User: What is the target?

Advisor: It is an Lrp/AsnC family transcriptional regulator from Thermodesulfobacteriota.

User: I have its sequence and that of a 64-residue minibinder.

Target: MKKADKPLDRTDCEIISLLQQDGRISNIDIAKKTNISEGTVRSRLSRLIKNEIIQIVAVSNPIKLGFTIVGHLRIHTEPAFTDEIARHLKTIDRLWFIVATTGGNTGIDAEFIAKDLEEFNEAILDKINRIKGVIKVETTLTLEFLKRKYDWGTANSEG

Starting binder: MTERREYRVRIEGRDFPVEIEFGEDADGNRYLTMLNPAGGSDEARLANRAAMKVLREVYEEYRQ

This is the structural model for those sequences.
Amino acid sequence: MKKADKPLDRTDCEIISLLQQDGRISNIDIAKKTNISEGTVRSRLSRLIKNEIIQIVAVSNPIKLGFTIVGHLRIHTEPAFTDEIARHLKTIDRLWFIVATTGGNTGIDAEFIAKDLEEFNEAILDKINRIKGVIKVETTLTLEFLKRKYDWGTANSEG
Amino acid sequence: MTERREYRVRIEGRDFPVEIEFGEDADGNRYLTMLNPAGGSDEARLANRAAMKVLREVYEEYRQ
């Protein structure tokens, strides 16, 4: 019987840290740096991806891809509708990041991209404003990215 | 480091206040924030039109 939710060990953390520095690092180079076989690296990577512990993708600057309107939404919801609202938000293609929050002010945080303000209004804001249970939307536009890094290691990484 | 500005916009014979907050986050990213009331009421719809009208003007100015 396989255990599907095995905790991360030191080798897993080393592999993750290397990939955070260079997502194009080869399995051979990972094996050399971690002193394990390439077959073990491949097996570990497969599990990390399958269990959604990591995702290996290109990260781009949306502004340089032509999305001139980038930002974040704080969506204030009536608590009874939060789950239904979240399901609806997942269908809006221009929302690329969606999280539910807890605490005193219940809501949903989302991040968006759009070509221009017209697309933002029509494809994002107007759709959200029509969802039952949405009280108000706080829109924050990002004017300039000064830092975007994903190389934070793991909780057990050496500081 | 935030600055709030209030604008007044006339839509269909009514005045709507629109508040825009300008600021900088902990990483130095500059931003602007506005609020949009939601729901299907005519009041919310007109308030959102007012907000978008201000956003279009302010965004162009602030980008310069």
């Amino acid at each position: 019987m396989k255990k599907a939710d095995k905790p991360l060990d030191r080798t897993d953390c080393e592999i993750i840290s290397l990939l955070q520095q260079d997502g194009r690092i080869s399995n051979i180079d990972i094996a050399k740096k971690t002193n394990i076989s390439e077959g073990t690296v491949r097996s570990r990577l497969s599990r990390l991806i399958k269990n959604e512990i990591i995702q290996i993708v290109a990260v781009s600057n949306p502004i340089k891809l032509g999305f001139t309107i980038v930002g974040h939404l704080r969506i204030h919801t009536e608590p009874a509708f939060t789950d239904e609202i979240a399901r609806h938000l997942k269908t809006i293609d221009r929302l690329w990041f969606i999280v539910a929050t807890t605490g005193g002010n219940t809501g949903i945080d989302a991040e968006f991209i759009a070509k221009d303000l017209e697309e933002f209004n029509e494809a994002i804001l107007d759709k959200i404003n029509r969802i039952k249970g949405v009280i108000k939307v706080e829109t924050t536009l990002t004017l300039e990215f000064l830092k975007r890094k994903y190389d934070w290691g793991t909780a057990n990484s050496e500081g | 480091m935030t600055e709030r500005r209030e604008y007044r916009v006339r839509i269909e014979g009514r005045d709507f206040p629109v508040e825009i907050e300008f600021g900088e986050d902990a990483d130095g990213n500059r931003y602007l924030t506005m609020l949009n009331p939601a729901g299907g009421s005519d009041e919310a719809r007109l308030a959102n039109r007012a907000a978008m009208k201000v956003l279009r003007e302010v965004y162009e100015e602030y980008r310069q």

Where is the site?

Advisor: It lies along an exposed target strand, roughly Ile135 to Thr142, beside a helical surface bearing Leu117, Phe120, Asn121 and Leu125. The binder's third strand pairs with that strand, while its helix rests on the neighbouring side chains. Every residue I mention numbered above 64 is the target's; the rest are the binder's. None of these binders has been made or tested, so structures and binding effects alike are predictions.

User: What does p.Pro37Ala do, at the end of the pairing strand?

Advisor: It is predicted to be tolerated, with no real change. Pro37 only grazes the target's Asn129, Ile135 and Lys136, so there seems little to lose. Alanine grazes just Asn129, and the binder's Ala38 stops packing on that residue. The starting design stays.

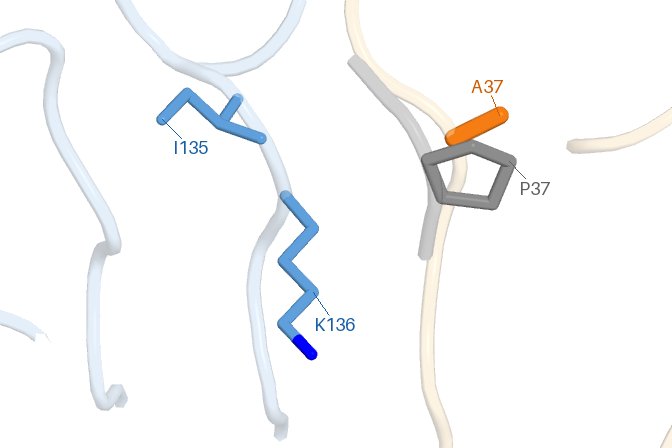
p.Pro37Ala near Ile135 and Lys136, with the old side chain gray, the new one orange and target residues blue. Here and below, any dashes link polar atoms that lie close in one sampled model; only those that persist from model to model count as bonds in the text.

User: And next door, p.Asn36Thr?

Advisor: Computed binding goes up sharply. Threonine gives up asparagine's packing on the target's Leu125, but keeps the backbone pairing with Val137 and adds a side-chain hydrogen bond to that residue's backbone. The binder's Leu35 also gains packing on Lys136. Threonine suits strands, and its hydroxyl probably secures this end of the pairing. This becomes the best design so far, on which the next mutant builds.

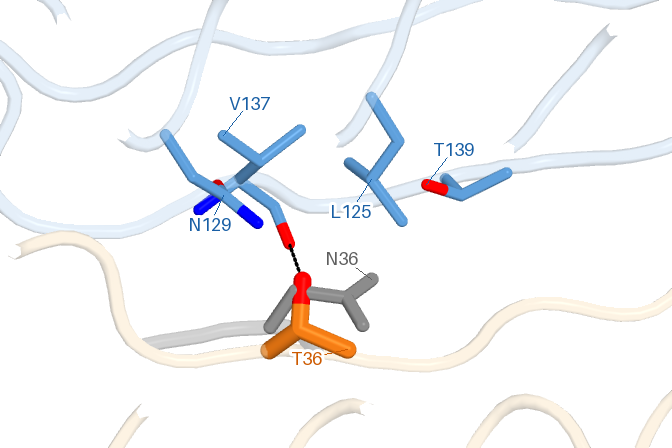
p.Asn36Thr with the target's Leu125, Asn129, Val137 and Thr139.

User: How about p.Met52Phe, in the helix?

Advisor: Predicted binding is essentially unchanged. Methionine packs on the target's Leu117, Phe120 and Asn121, while phenylalanine keeps Leu117 and Asn121. Either hydrophobic side chain apparently covers this patch adequately. Met52 stays.

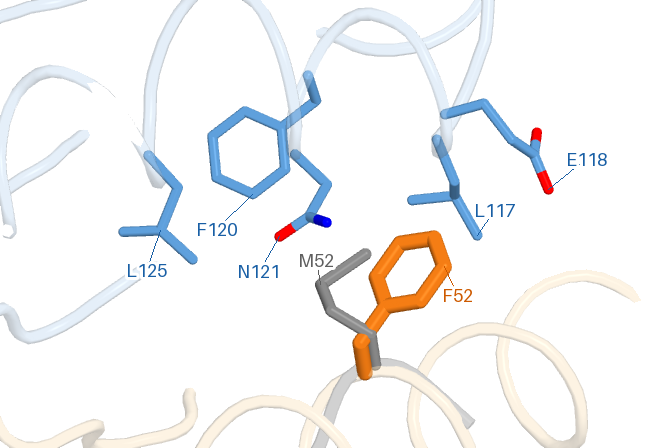
p.Met52Phe among the target's Leu117, Phe120, Asn121 and Leu125.

User: What if p.Thr36Val comes with p.Arg63Lys?

Advisor: The mutant is predicted to bind more weakly. Valine has threonine's shape without its hydroxyl, so the side-chain bond to Val137 disappears. Lys63 loses arginine's faint touch on Leu143, and Ala38 leaves Ile135, though the binder's Asn48 gains a bond to Asn121. The missing hydroxyl is a plausible cause, but it is not isolated.

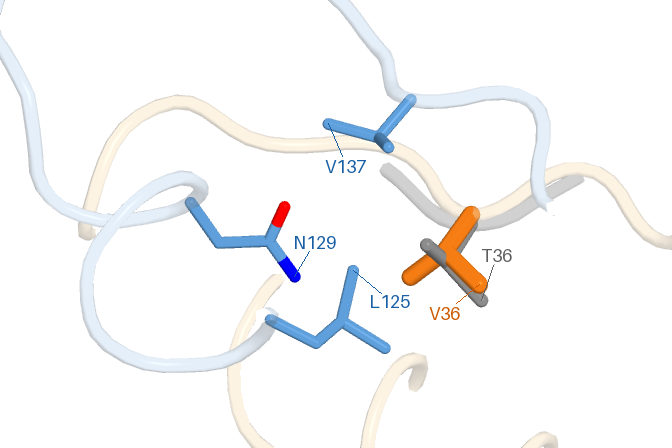
p.Thr36Val with the target's Leu125, Asn129 and Val137.

User: What about p.Arg30Glu, p.Met52Phe and p.Tyr59Gln together?

Advisor: They are predicted to be very damaging. Glu30 keeps arginine's contacts with Leu143, and Phe52 still packs on the target's helical surface. Tyr59, however, bonds to the backbone of Thr68 and packs on Ile69 and Leu141, whereas glutamine hardly reaches the target. Since Phe52 is tolerated alone, losing the tyrosine is the likeliest explanation.

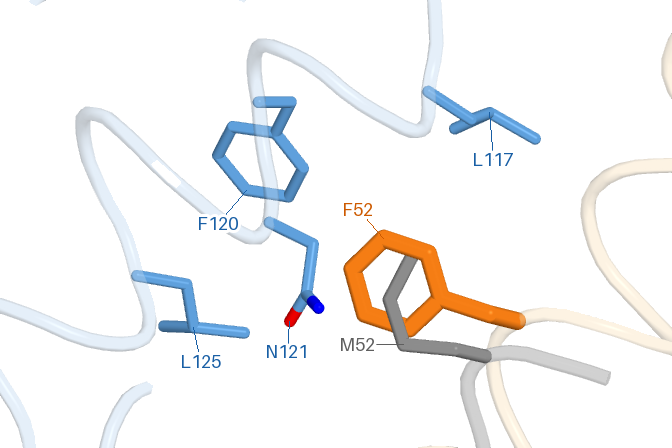
p.Met52Phe beside the target's Leu117, Phe120, Asn121 and Leu125.

User: How do p.Gly28Leu, p.Arg30Tyr and p.Arg63Ile fare?

Advisor: Computed binding goes down. Leu28, like glycine, only skims Glu144 and Leu146. Tyr30 keeps the backbone pairing with Leu143 but loses arginine's packing on it, and Ile63 makes no lasting contact. Thinner cover over the target's Leu143 may account for the decline.

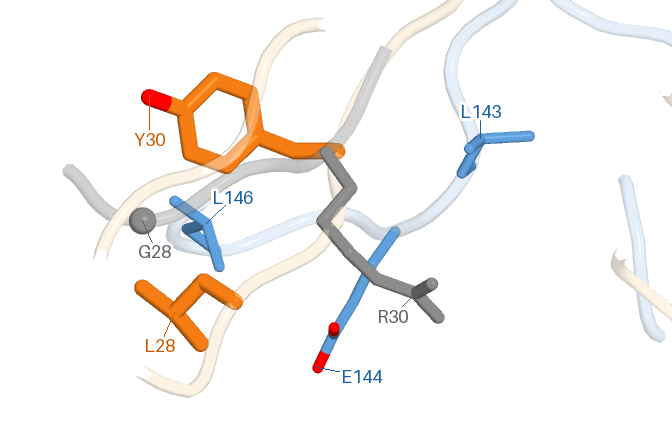
p.Arg30Tyr and p.Gly28Leu near the target's Leu143, Glu144 and Leu146.

User: And p.Leu32Met, p.Leu35Arg and p.Ala38Gln?

Advisor: This set is predicted to diminish binding greatly, leaving no reliable placement on the target. In the best design so far, Leu32 packs on Leu141, Leu35 on Lys136 and Glu138, and the loop residue Ala38 sits against Asn129, Val134 and Ile135. Glutamine may crowd that corner, but the substitutions cannot be separated.

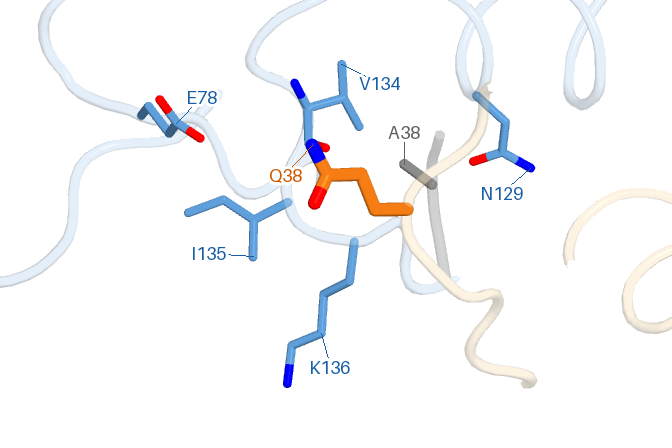
p.Ala38Gln with the target's Asn129, Val134, Ile135 and Lys136.

User: What happens with p.Thr33Ser, p.Thr36Asn and p.Arg56Glu?

Advisor: Computed binding goes down steeply. Ser33 loses threonine's hydrogen bond to Thr140. Asn36 trades the side-chain bond to Val137 for one to Thr139 and packing on Leu125, undoing the earlier favorable substitution. Glu56 still packs on Leu117, but its reversed charge removes arginine's salt bridge with Glu118. Each could contribute.

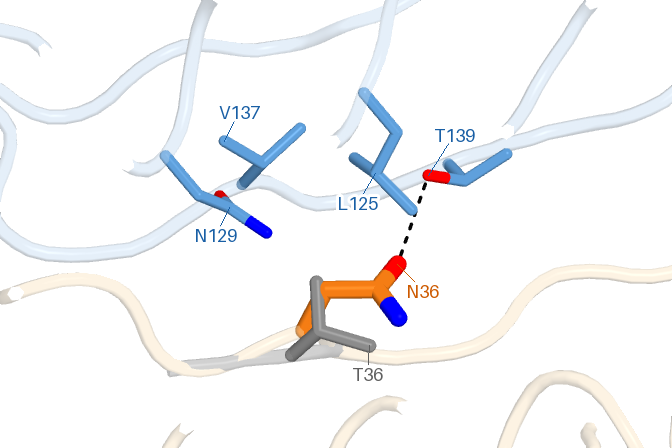
p.Thr36Asn with the target's Leu125, Asn129, Val137 and Thr139.

User: What of p.Asp27Glu, p.Ala38Met and p.Leu55Met?

Advisor: The mutant is predicted to bind far more weakly, and its position becomes uncertain. Asp27 is peripheral, just brushing Leu146, while Leu55 in the helix packs on Leu117 and Leu141. Methionine preserves the hydrophobic character at 55, so the extra length at 38 is the stronger suspect.

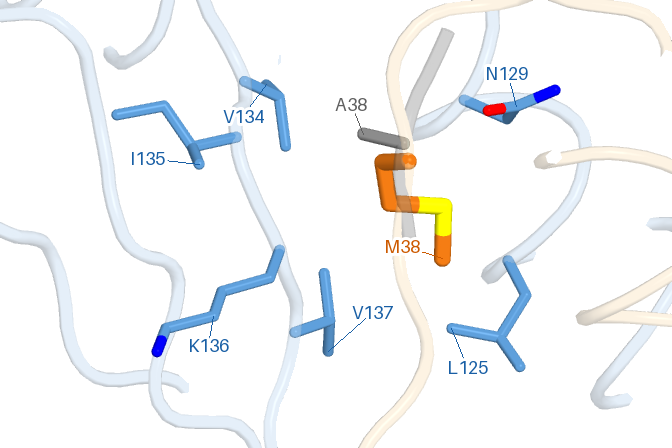
p.Ala38Met near the target's Asn129, Val134, Ile135 and Val137.

User: Suppose p.Thr33Gln is paired with p.Ala38Leu?

Advisor: That is predicted to be highly damaging, with no dependable binding arrangement. Threonine's bond to Thr140 and alanine's backbone bond to Ile135 are both at stake. Leucine may be too large where the loop hugs the target, though Gln33 could share the blame.

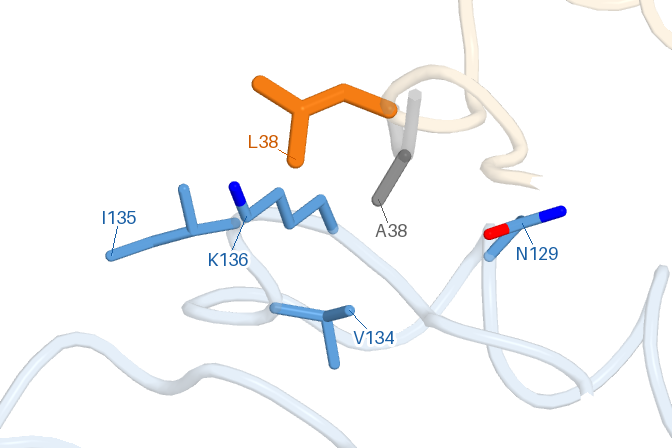
p.Ala38Leu with the target's Asn129, Val134, Ile135 and Lys136.

User: And p.Leu32Tyr with p.Leu35Tyr?

Advisor: Predicted binding falls a long way, and no trustworthy complex emerges. Both leucines belong to the pairing strand, one meeting Leu141 and the other Lys136 and Glu138. Ala38 is unchanged here, which suggests that bulky rings on the strand can be disruptive by themselves.

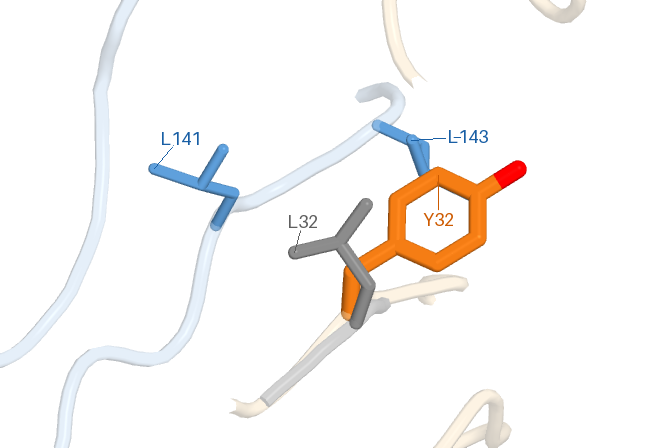
p.Leu32Tyr beside the target's Leu141 and Leu143.

User: What do p.Leu32Asn, p.Met34Ser and p.Ala38Tyr give?

Advisor: Computed binding goes down drastically, without a convincing docked structure. Leu32 and Met34 pair with the backbones of Leu141 and Thr139. Small polar replacements may weaken the strand and its hydrophobic packing, while tyrosine adds bulk near Ile135.

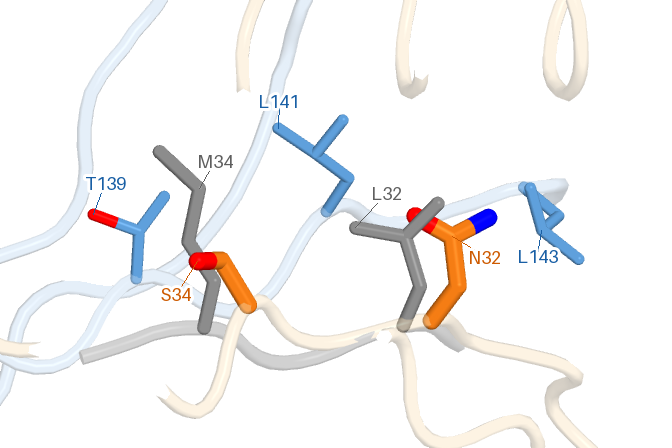
p.Leu32Asn and p.Met34Ser with the target's Thr139, Leu141 and Leu143.

User: How about p.Leu32Ser, p.Ala38Phe and p.Met52Asn?

Advisor: Together they are predicted to diminish binding severely, and the binder cannot be placed with confidence. Polar side chains replace those packing on Leu141 and on Leu117 and Phe120. Every mutant enlarging residue 38 has behaved this way, suggesting limited room, although each carries other substitutions.

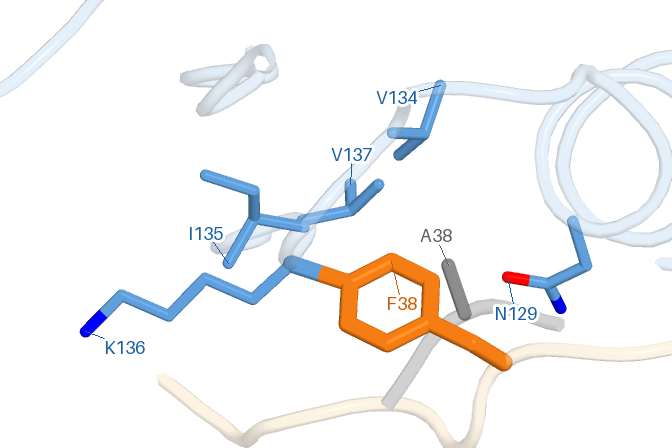
p.Ala38Phe near the target's Asn129, Val134, Ile135 and Val137.

User: What does p.Asn48Asp do in the helix?

Advisor: It is predicted to bind more weakly. Asn48 hydrogen-bonds to the target's Asn129, which aspartate only brushes. The shapes are similar, so the loss probably reflects replacing an amide that can donate a hydrogen bond with a charged group that cannot.

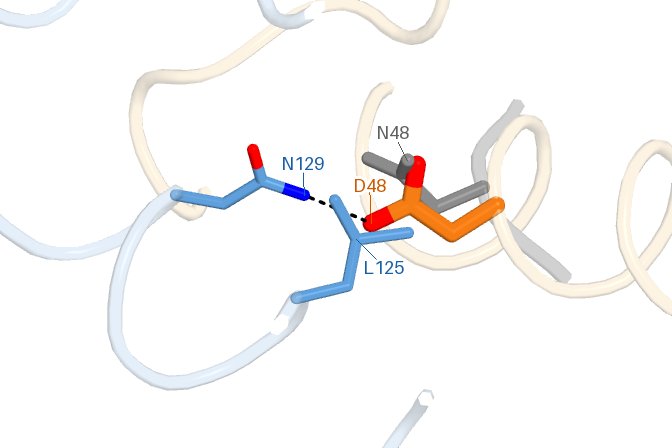
p.Asn48Asp with the target's Leu125 and Asn129.

User: And p.Asp27Tyr plus p.Leu55Glu?

Advisor: The pair is predicted to be strongly damaging. Tyr27 remains marginal near Leu146. Glu55 keeps contact with Leu117 and bonds to Asn121, but loses leucine's packing on Leu141, and the binder's Met52 leaves Phe120. Placing a charge in this hydrophobic cluster likely costs more than the new bond returns.

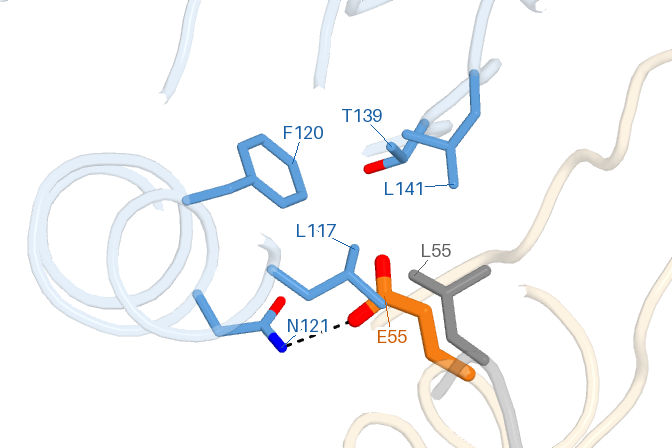
p.Leu55Glu among the target's Leu117, Phe120, Asn121 and Leu141.

User: What about p.Leu32Ile?

Advisor: It is predicted to be tolerated, with binding about level. Isoleucine keeps the backbone pairing with Leu141, though it no longer packs on that residue. That particular packing therefore looks dispensable, at least with a similarly sized, strand-friendly hydrophobic residue. Leu32 stays.

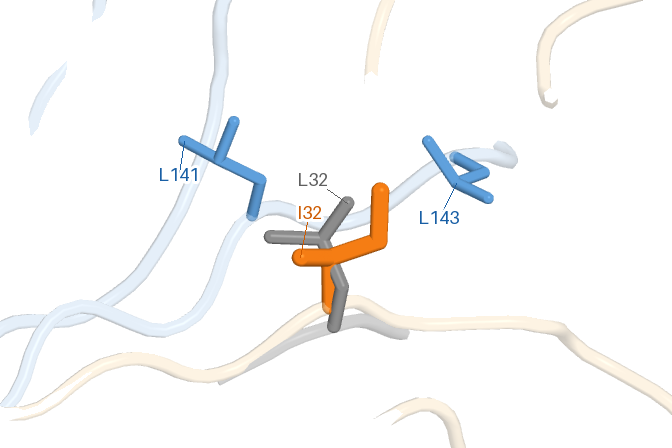
p.Leu32Ile beside the target's Leu141 and Leu143.

User: How does p.Thr33Lys with p.Thr36Glu turn out?

Advisor: Computed binding goes down heavily. Lys33 forms a salt bridge with Glu138 but loses the bond to Thr140. Glu36 packs on Leu125 but loses the side-chain bond to Val137. The new contacts apparently cannot replace the short hydroxyl-bearing side chains.

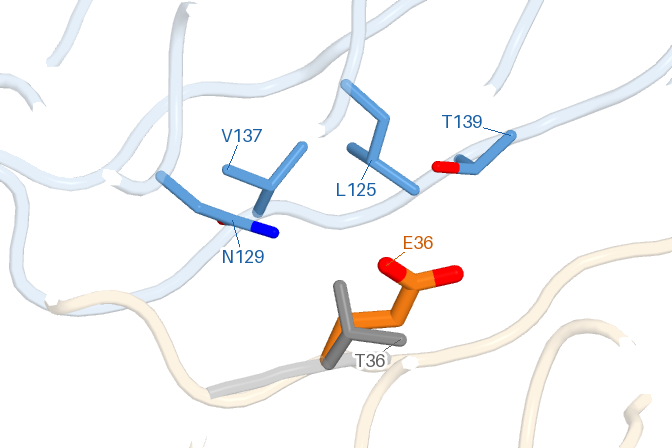
p.Thr36Glu with the target's Leu125, Asn129, Val137 and Thr139.

User: And p.Leu35Asp with p.Ala38Gly?

Advisor: This combination is predicted to boost binding. Asp35 keeps leucine's packing and adds a salt bridge with Lys136, despite the like charge of Glu138 nearby. Gly38 sheds alanine's packing but keeps the backbone bond to Ile135, and the binder's Gly39 and Gly40 gain backbone bonds to Val134 and Asn129, respectively. The charge pair, a closer-fitting loop, or both may be responsible. This is now the best design so far.

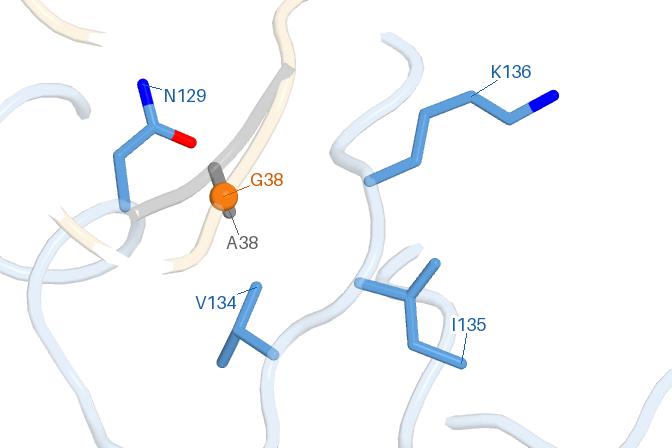
p.Ala38Gly with the target's Asn129, Val134, Ile135 and Lys136.

User: On that background, what do p.Pro37Val, p.Met52Phe and p.Tyr62His do?

Advisor: The mutant is predicted to bind more tightly, and all three substitutions are kept. Val37 skims the same residues as proline, Phe52 trades Phe120 for Leu117 while keeping Asn121, and His62 packs on Leu143 as tyrosine does. Gly39 and Gly40 actually lose their backbone bonds to the target, so the contacts do not explain the gain.

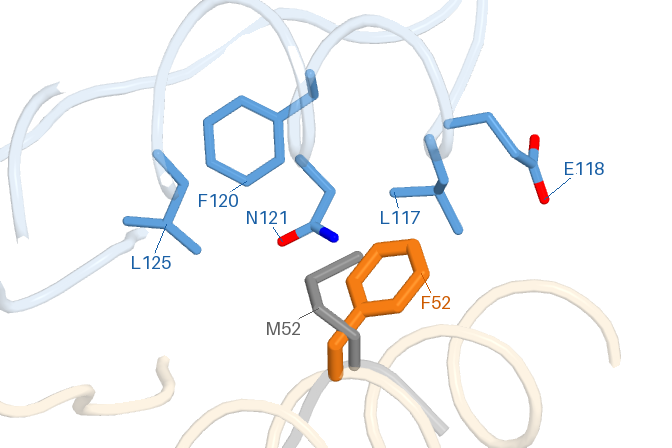
p.Met52Phe among the target's Leu117, Glu118, Phe120 and Asn121.

User: Which design is best overall?

Advisor: That last mutant, which is predicted to bind far more tightly than the start, with a confidently modelled interface. It carries p.Leu35Asp, p.Asn36Thr, p.Pro37Val, p.Ala38Gly, p.Met52Phe and p.Tyr62His.

Final binder: MTERREYRVRIEGRDFPVEIEFGEDADGNRYLTMDTVGGGSDEARLANRAAFKVLREVYEEHRQ

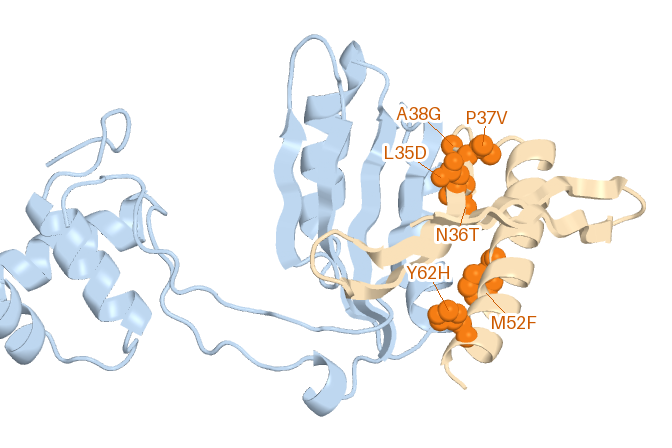
The whole final complex, with the target pale blue, the binder pale orange and side chains that differ from the start as orange spheres.

User: So what does this target want from a binder?

Advisor: The predictions favor a strand whose residues 30, 32, 34 and 36 pair with the target's Leu143, Leu141, Thr139 and Val137. Threonine at 36 is the clearest single gain; its side chain bonds to Val137 at first and to Asn129 in the final design. They also favor leucine or isoleucine at 32, threonine at 33 facing Thr140, and aspartate at 35 beside Lys136 together with glycine at 38.

On the helix, they favor hydrophobic residues at 52 and 55 over Leu117 and Leu141, Tyr59 reaching Thr68 and Ile69, Arg56 opposite Glu118, and asparagine over aspartate at 48.

They argue against bulk at 38, polar or aromatic residues at 32, charge at 55, and losing Thr36 or Tyr59, although these warnings rest mostly on mutants with several substitutions.